Designing a minibinder against a halobacterial ArsR family transcriptional regulator

Target sequence: MGFESRSEDELEDLAGIYKGLSHEARLAILYGLSEDASLNQISDFLSITRGALQDHIEMLLDAELIYRPTDSGKTYDLTPLGEHLIKQLEDNEDDVLEALEELEEAETRLEEDYQAQLSGVEDEDLVDDKKLERKIHTEKWEEVAEKIRNLLNR

Starting binder sequence: SDDDDDDDDDEEFRRRIDDLFDEASDDDDYAYLIAIVASSSDGLSEDRIINRYAYALHLFRENSPGNRNMRFLLLFPLIQQLQRLRQ

This is the structural model for those sequences.
Amino acid sequence: MGFESRSEDELEDLAGIYKGLSHEARLAILYGLSEDASLNQISDFLSITRGALQDHIEMLLDAELIYRPTDSGKTYDLTPLGEHLIKQLEDNEDDVLEALEELEEAETRLEEDYQAQLSGVEDEDLVDDKKLERKIHTEKWEEVAEKIRNLLNR
Amino acid sequence: SDDDDDDDDDEEFRRRIDDLFDEASDDDDYAYLIAIVASSSDGLSEDRIINRYAYALHLFRENSPGNRNMRFLLLFPLIQQLQRLRQ
Repeated sequence: MGFESRSEDELEDLAGIYKGLSHEARLAILYGLSEDASLNQISDFLSITRGALQDHIEMLLDAELIYRPTDSGKTYDLTPLGEHLIKQLEDNEDDVLEALEELEEAETRLEEDYQAQLSGVEDEDLVDDKKLERKIHTEKWEEVAEKIRNLLNR
Repeated sequence: SDDDDDDDDDEEFRRRIDDLFDEASDDDDYAYLIAIVASSSDGLSEDRIINRYAYALHLFRENSPGNRNMRFLLLFPLIQQLQRLRQ
């Protein structure tokens, strides 16, 4: 079965995982739990309210990245999924951050090159604005693709 | 032919991503976008994976420029998918 067989429920579950990972406070909770930090230590580190911390905890529970090992306790542990994702993040975080920084630099240079090209366009050389916008749009994302290829081929 | 079908599928992907970005308003919508990109790209050739992710990365920059977290999260499955292909 290919990608076309993925159900709406499977997509919603996957989206829930990305939602769970999409905030620095929730990443800090996951990293902290992986290192046996208490929620109080994590809350102090983040300087957030108890309500904000509990909201993040509920999102991580909903994403099934953490669980409560006892019904009466206020402790949480990583699920096997949470452990797997944190290990993948730890293994790849430096490469991903480097790639993101290099990508941002390339995008800045591309924008500067585009502005330099526009300053050389004469009035009678003004083209259909939509056609120019589509060309620039295509060039920008194709440059992103080329930077990714270069980063991954070293 | 098979090559024409791949190009048509990639154009349909880009149209779908455009539509999702036009309607996106919060982190739930952006997380769903990442899930769509990741699930639809897995198993494709390296060039198609890179092109699909590059398109989405570019649109996140254009539509949500302060949201580096979503671009970080999008790069994560990209790297995993390419590592699986190269093994």

The site on this ArsR family regulator is almost entirely helical and draws on three stretches of the target: E10 to E24, L85 to T108, and H137 to N153. It mixes hydrophobic side chains with charged ones such as K19, E104, E107 and R149. All structures and effects on binding described here are computed, and none is measured. Each variant is built on the incumbent, the best design so far, and compared with it. Substitutions are always in the binder, and the residues they contact are the target's.

Q: Binder S39 grazes target F3 and L11, while S40 and S41 make no lasting contact. What do S39L, S40A and S41T do?

A: Computed binding is essentially unchanged, and the starting design remains the incumbent. L39 rests against target E10, L11 and L14, while A40 and T41 still contribute no steady contact. Binder A35 loses target Y18, so gains and losses may cancel.

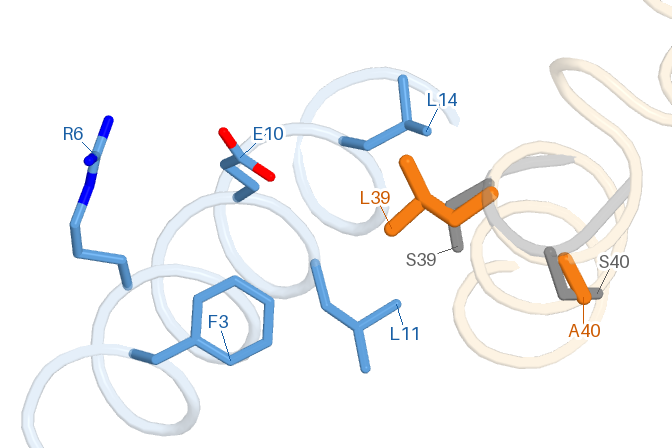
S39L and S40A near target E10, L11 and L14, with old side chains gray, new ones orange and target residues blue. The close-ups each come from a single predicted structure, whose polar contacts are dashed; the text counts only contacts that most of the models share.

Q: Binder D28 forms a salt bridge with target K19, R61 forms one with E107, and F72 lies against L89, E93, V96 and L97. How does a variant with D28R, R61E and F72Y fare?

A: It is a far poorer predicted binder and is dropped. R28 now meets a positive K19 and E61 a negative E107, while Y72 brings a hydroxyl among mostly hydrophobic neighbors. Turning attractions into repulsions is a likely cause, though no substitution is tested alone.

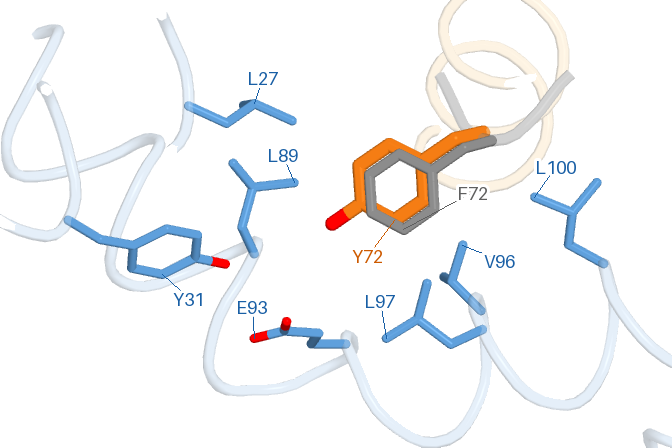
F72Y among target L27, L89, E93, V96, L97 and L100.

Q: Binder I34 touches target Y18, S39 brushes F3 and L11, and L75 sits against V96 and L100. What follows from I34W, S39Q and L75K?

A: Computed binding goes down sharply, and the incumbent stays. The complex cannot be modelled reliably, so there are no new contacts to read. A charged lysine facing V96 and L100 could be costly, as could the bulk of tryptophan.

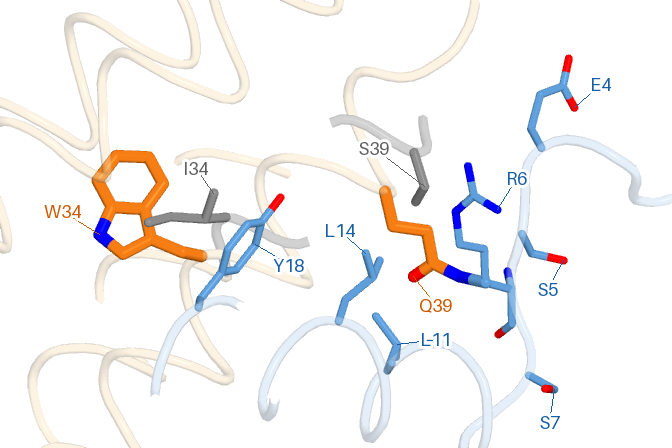
S39Q and I34W with target L11, L14 and Y18.

Q: Binder R14 touches target W141, A31 nestles against A15, Y18 and K19, and R61 pairs with E107. What about R14M, A31N and R61H?

A: The calculation disfavors this variant, so it is set aside. M14 keeps W141, H61 trades the salt bridge for a hydrogen bond to E107, and N31 loses A15. Asparagine may be too large or polar for alanine's place, but the blame cannot be divided.

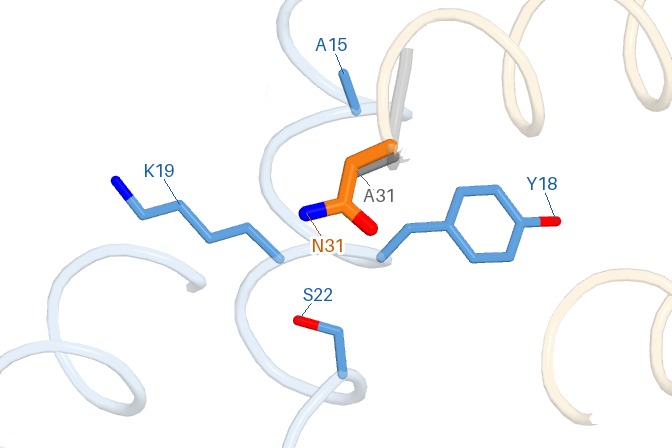
A31N beside target A15, Y18, K19 and S22.

Q: Binder D28 pairs with target K19, and R86 hydrogen-bonds to N153 and the backbone of L152. What is the effect of D28Q and R86H?

A: Predicted binding holds about level, and the incumbent is retained. Q28 hydrogen-bonds to K19, while H86 has no steady partner. Apparently a neutral polar group can serve at 28, and the bonds from R86 are dispensable.

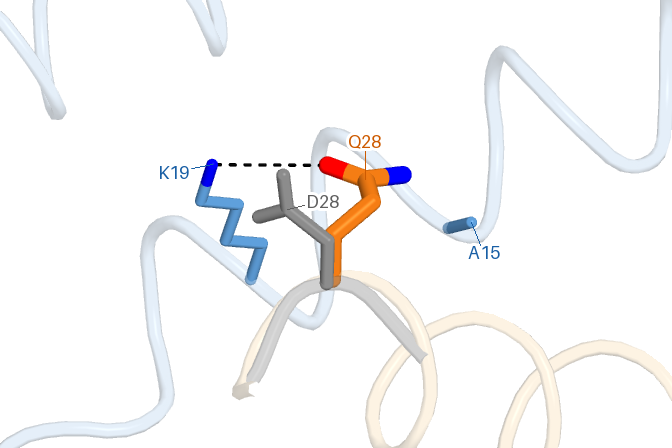
D28Q next to target A15 and K19.

Q: Binder S39 only skims target F3 and L11, and I79 touches V96. How do S39L and I79F perform together?

A: This variant is predicted to bind better and becomes the incumbent. L39 covers target E10, L11 and L14, and F79 reaches A99 and L152 as well as V96. Both bury more nonpolar surface. S39L brought no gain in its earlier combination, which points toward I79F without isolating it.

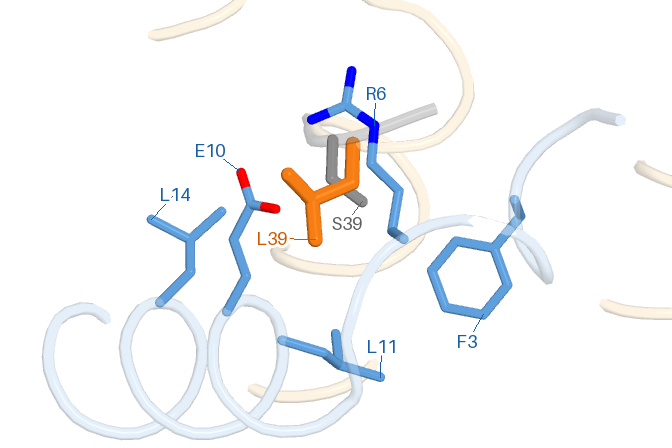
S39L with target F3, E10, L11 and L14.

Q: Binder R61 has its salt bridge to target E107, and P77 lightly touches Y18. What happens with R61Y and P77S?

A: Computed binding goes up, and both substitutions are carried forward. Y61 lies against target E107 and hydrogen-bonds to T108, S77 hydrogen-bonds to Y18, and binder H58 gains a hydrogen bond to E107. These bonds may outweigh the lost salt bridge, and removing a proline may also steady the binder's fourth helix.

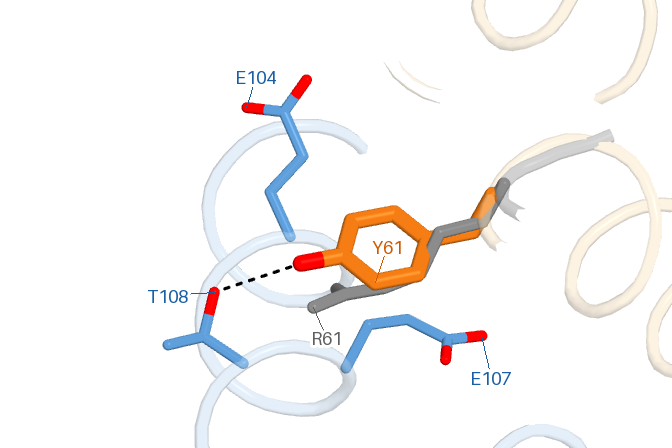
R61Y near target E104, E107 and T108.

Q: Binder Y61 contacts target E107 and T108, and M70 touches S22. Where do Y61H and M70F leave the design?

A: The calculation sees little difference, so the incumbent stands. H61 stays against E107 but lacks the bond to T108, and F70 touches S22 just as methionine did. Binder R71 switches its salt bridge from target E104 to E107. The T108 bond therefore seems optional.

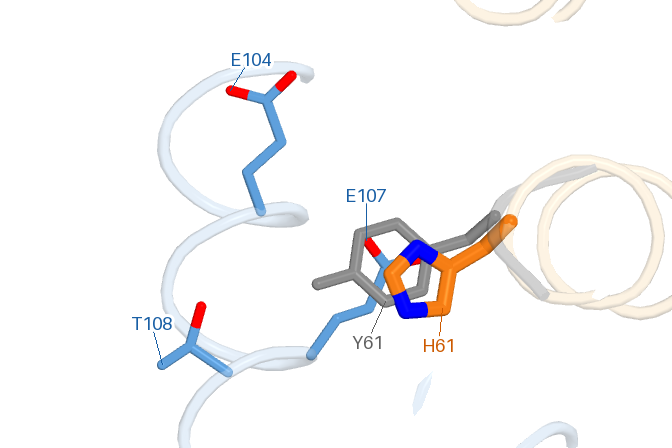
Y61H alongside target E104, E107 and T108.

Q: Binder R71 forms a salt bridge with target E104, L82 rests on L152, and R86 now only grazes L152. What comes of R71E, L82E and R86L?

A: Together they are predicted to weaken binding and are not kept. E71 touches L100 but sits near the like charge of E104, E82 nearly loses L152, and L86 finds no partner. Since R86 was replaceable earlier, the glutamates are the likelier culprits.

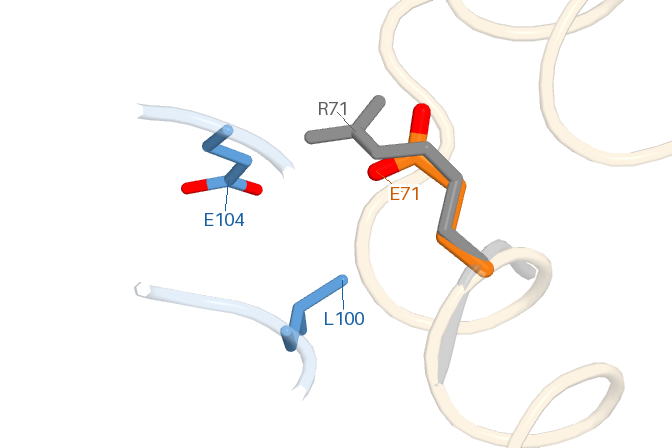
R71E with target L100 and E104.

Q: Binder Y61 meets target E107 and T108, while F76 lies against Q88 and L89. How does the design respond to Y61N and F76W?

A: It is predicted to bind worse, leaving the incumbent in place. N61 hydrogen-bonds to E107, which binder H58 no longer contacts. W76 adds target L21, L85 and V96 to its neighbors. The larger ring may crowd the interface, or position 61 may miss its ring; the contacts do not settle which.

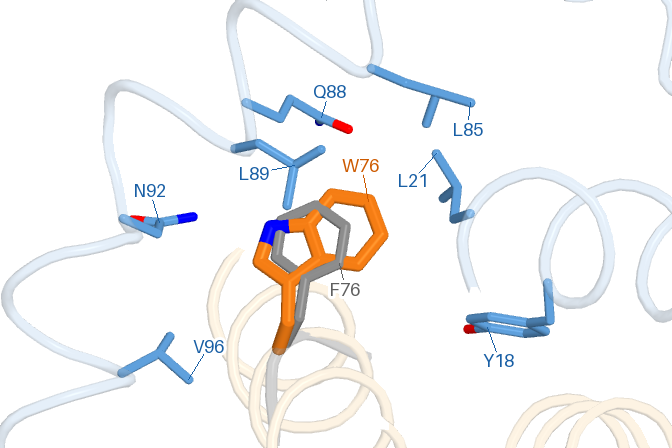
F76W amid target L21, L85, Q88, L89 and V96.

Q: Binder H58 hydrogen-bonds to target E107 and touches K140 and W141. F72 contacts L89, E93, V96, L97 and L100, and L73 contacts Y18, L21 and S22. What do H58R, F72V and L73Y do?

A: The variant is strongly disfavored by the calculation and is discarded. No trustworthy arrangement of the complex emerges, so any reason is tentative. Valine could underfill the space F72 occupied, tyrosine could overfill that of L73, and arginine would bring positive charge near target K140.

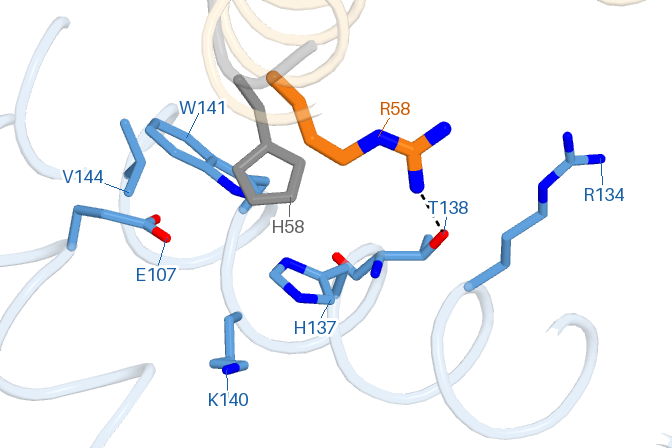
H58R with target E107, H137, K140 and W141.

Q: Binder Y32 touches target L11 and A15, L33 has no regular target contact, and L82 sits on L152. What is the result of Y32R, L33I and L82I?

A: The result is a better predicted binder, which takes over as incumbent. R32 keeps only L11, I33 stays off the target, and I82 keeps L152. Elsewhere, binder N69 gains target S22, and R86 regains its bonds to L152 and N153. These contacts do not clearly explain the gain, although arginine may suit the acidic target surface near L11.

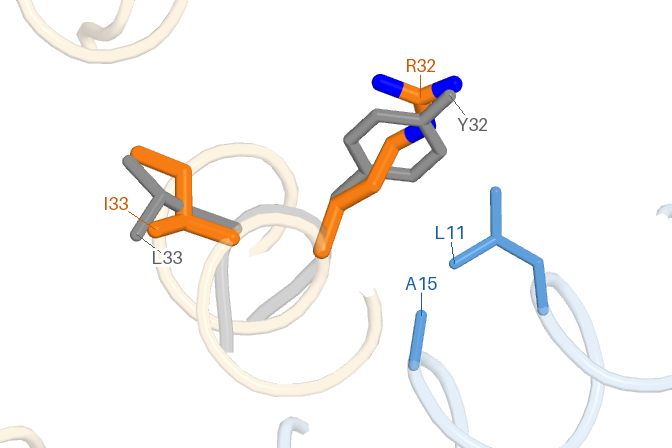
Y32R and L33I near target L11 and A15.

Q: Binder A35 fits against target L14, A15 and Y18, N69 hydrogen-bonds to the backbone of S22, and Q80 brushes L85 and Q88. What about A35V, N69Q and Q80S?

A: Computed binding falls steeply, and none of them is adopted. V35 keeps the same neighbors, Q69 bonds to the backbone of L21 instead, and S80 just reaches Q88. Binder R32, I36 and L39 all lose target L11, suggesting that the branched valine wedges the helices apart.

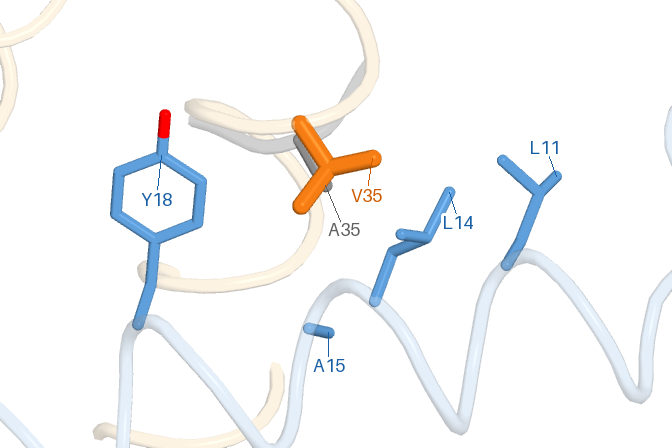
A35V facing target L11, L14, A15 and Y18.

Q: Binder D27 skims target S22, and L73 lies against Y18, L21 and S22. How do D27G and L73F fare?

A: The pair is predicted to weaken binding, so the incumbent continues. G27 makes no steady contact, and F73 extends to target L27 and L89. However, binder A35 loses target Y18, and N69 loses its bond to S22. The ring may displace its neighbors, and glycine may loosen the second helix.

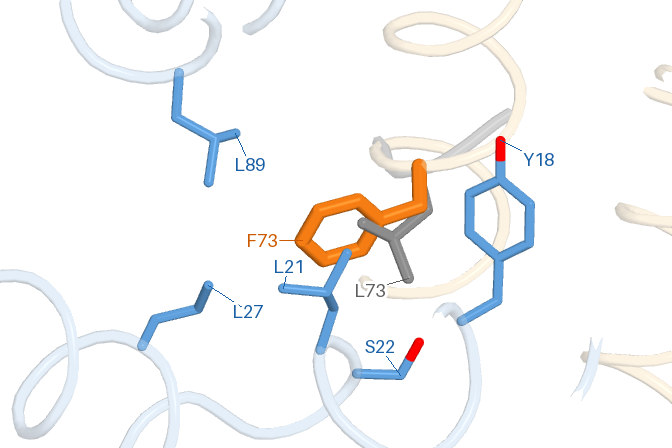
L73F among target Y18, L21, S22, L27 and L89.

Q: Binder H58 contacts target E107, K140 and W141, R68 touches L100 and pairs with E104, and Q80 grazes L85 and Q88. What follows from H58Y, R68E and Q80D?

A: Computed binding goes down, and the variant is left behind. Y58 hydrogen-bonds to H137 rather than E107, E68 leaves the interface, and D80 only brushes Q88. Binder E62 also ends up near target E107 and E111. Added negative charge probably suits this acidic target poorly.

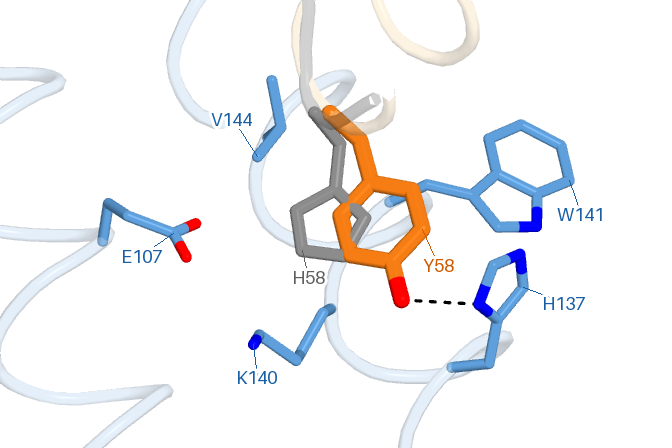
H58Y beside target E107, H137, K140 and W141.

Q: Binder A54 sits against target V144 and A145, R68 contacts L100 and E104, and L78 touches I148. What is the effect of A54T, R68F and L78I?

A: This is a poorer predicted binder, and the incumbent is kept. T54 adds W141, but binder R14 and N51 both lose that residue. F68 touches L97 and L100 with no salt bridge, and I78 shifts to L152. Crowding at 54 and the lost charge pair are both plausible costs.

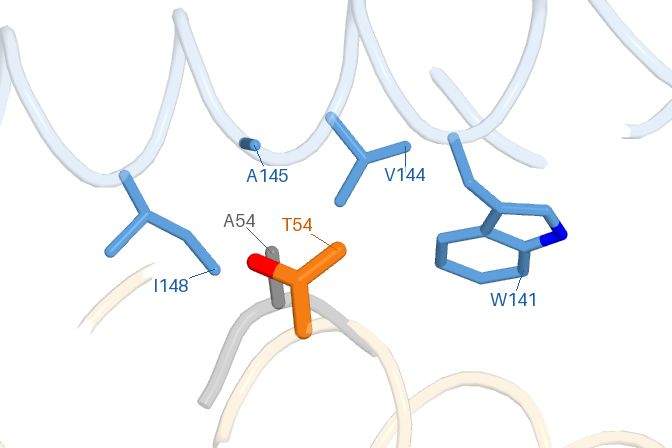
A54T with target W141, V144, A145 and I148.

Q: Binder A54 contacts target V144 and A145, L75 contacts L100 and L103, and L78 contacts I148. What happens with A54V, L75Y and L78W?

A: The variant is predicted to bind far worse and is not retained. Y75 adds A99 and I148, and W78 adds L152. Yet V54 loses V144, and binder I50 loses target A145 and I148. The extra bulk probably pushes the binder's third helix away from the target.

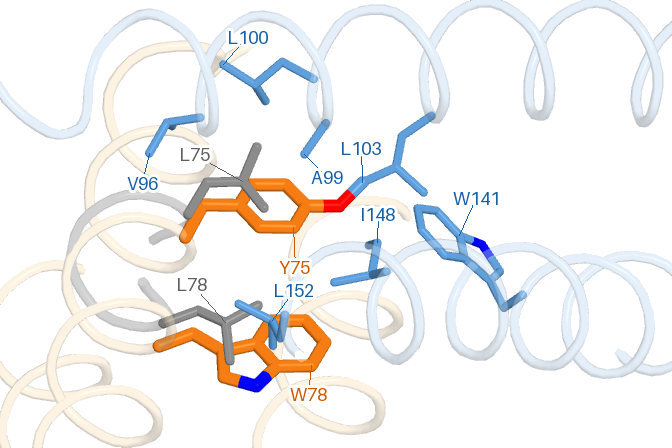
L75Y and L78W near target A99, L100, L103, I148 and L152.

The best design overall carries Y32R, L33I, S39L, R61Y, P77S, I79F and L82I. It is predicted to bind far better than the starting design, and its interface is modelled with confidence.

Final binder sequence: SDDDDDDDDDEEFRRRIDDLFDEASDDDDYARIIAIVALSSDGLSEDRIINRYAYALHLFYENSPGNRNMRFLLLFSLFQQIQRLRQ

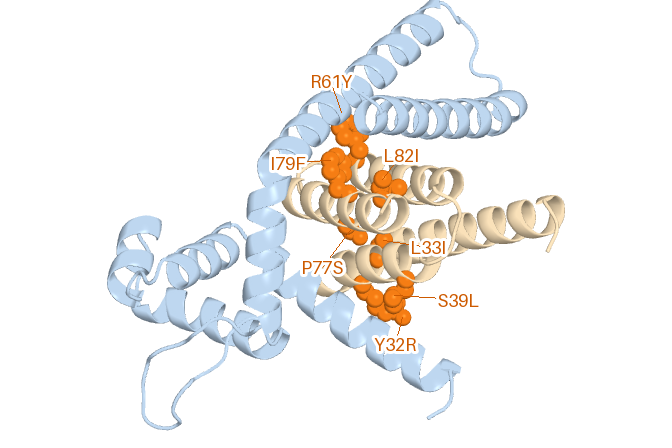
The final complex, with the target pale blue, the binder pale orange and the side chains that differ from the start as orange spheres.

The predictions favor a closely fitted hydrophobic interface, though every lesson comes from substitutions made in combination. In the binder's fourth helix, that means phenylalanines at 72, 76 and 79 against target L89, V96 and A99, leucines at 73, 75 and 78, and an aliphatic residue at 82 against L152. In the second helix, L39 covers target L11 and L14. Alanine is favored at binder positions 31, 35 and 54, where the helices appear to approach closely.

Among polar contacts, the predictions favor arginines at binder 68 and 71 facing target E104, histidine at 58 and tyrosine or histidine at 61 beside E107, and serine at 77 bonding to Y18. Aspartate or glutamine at 28 suits target K19, while binder position 86 is forgiving. They argue against like charges placed face to face, charges on hydrophobic patches, and larger side chains at positions that are already filled, even when these touch more of the target.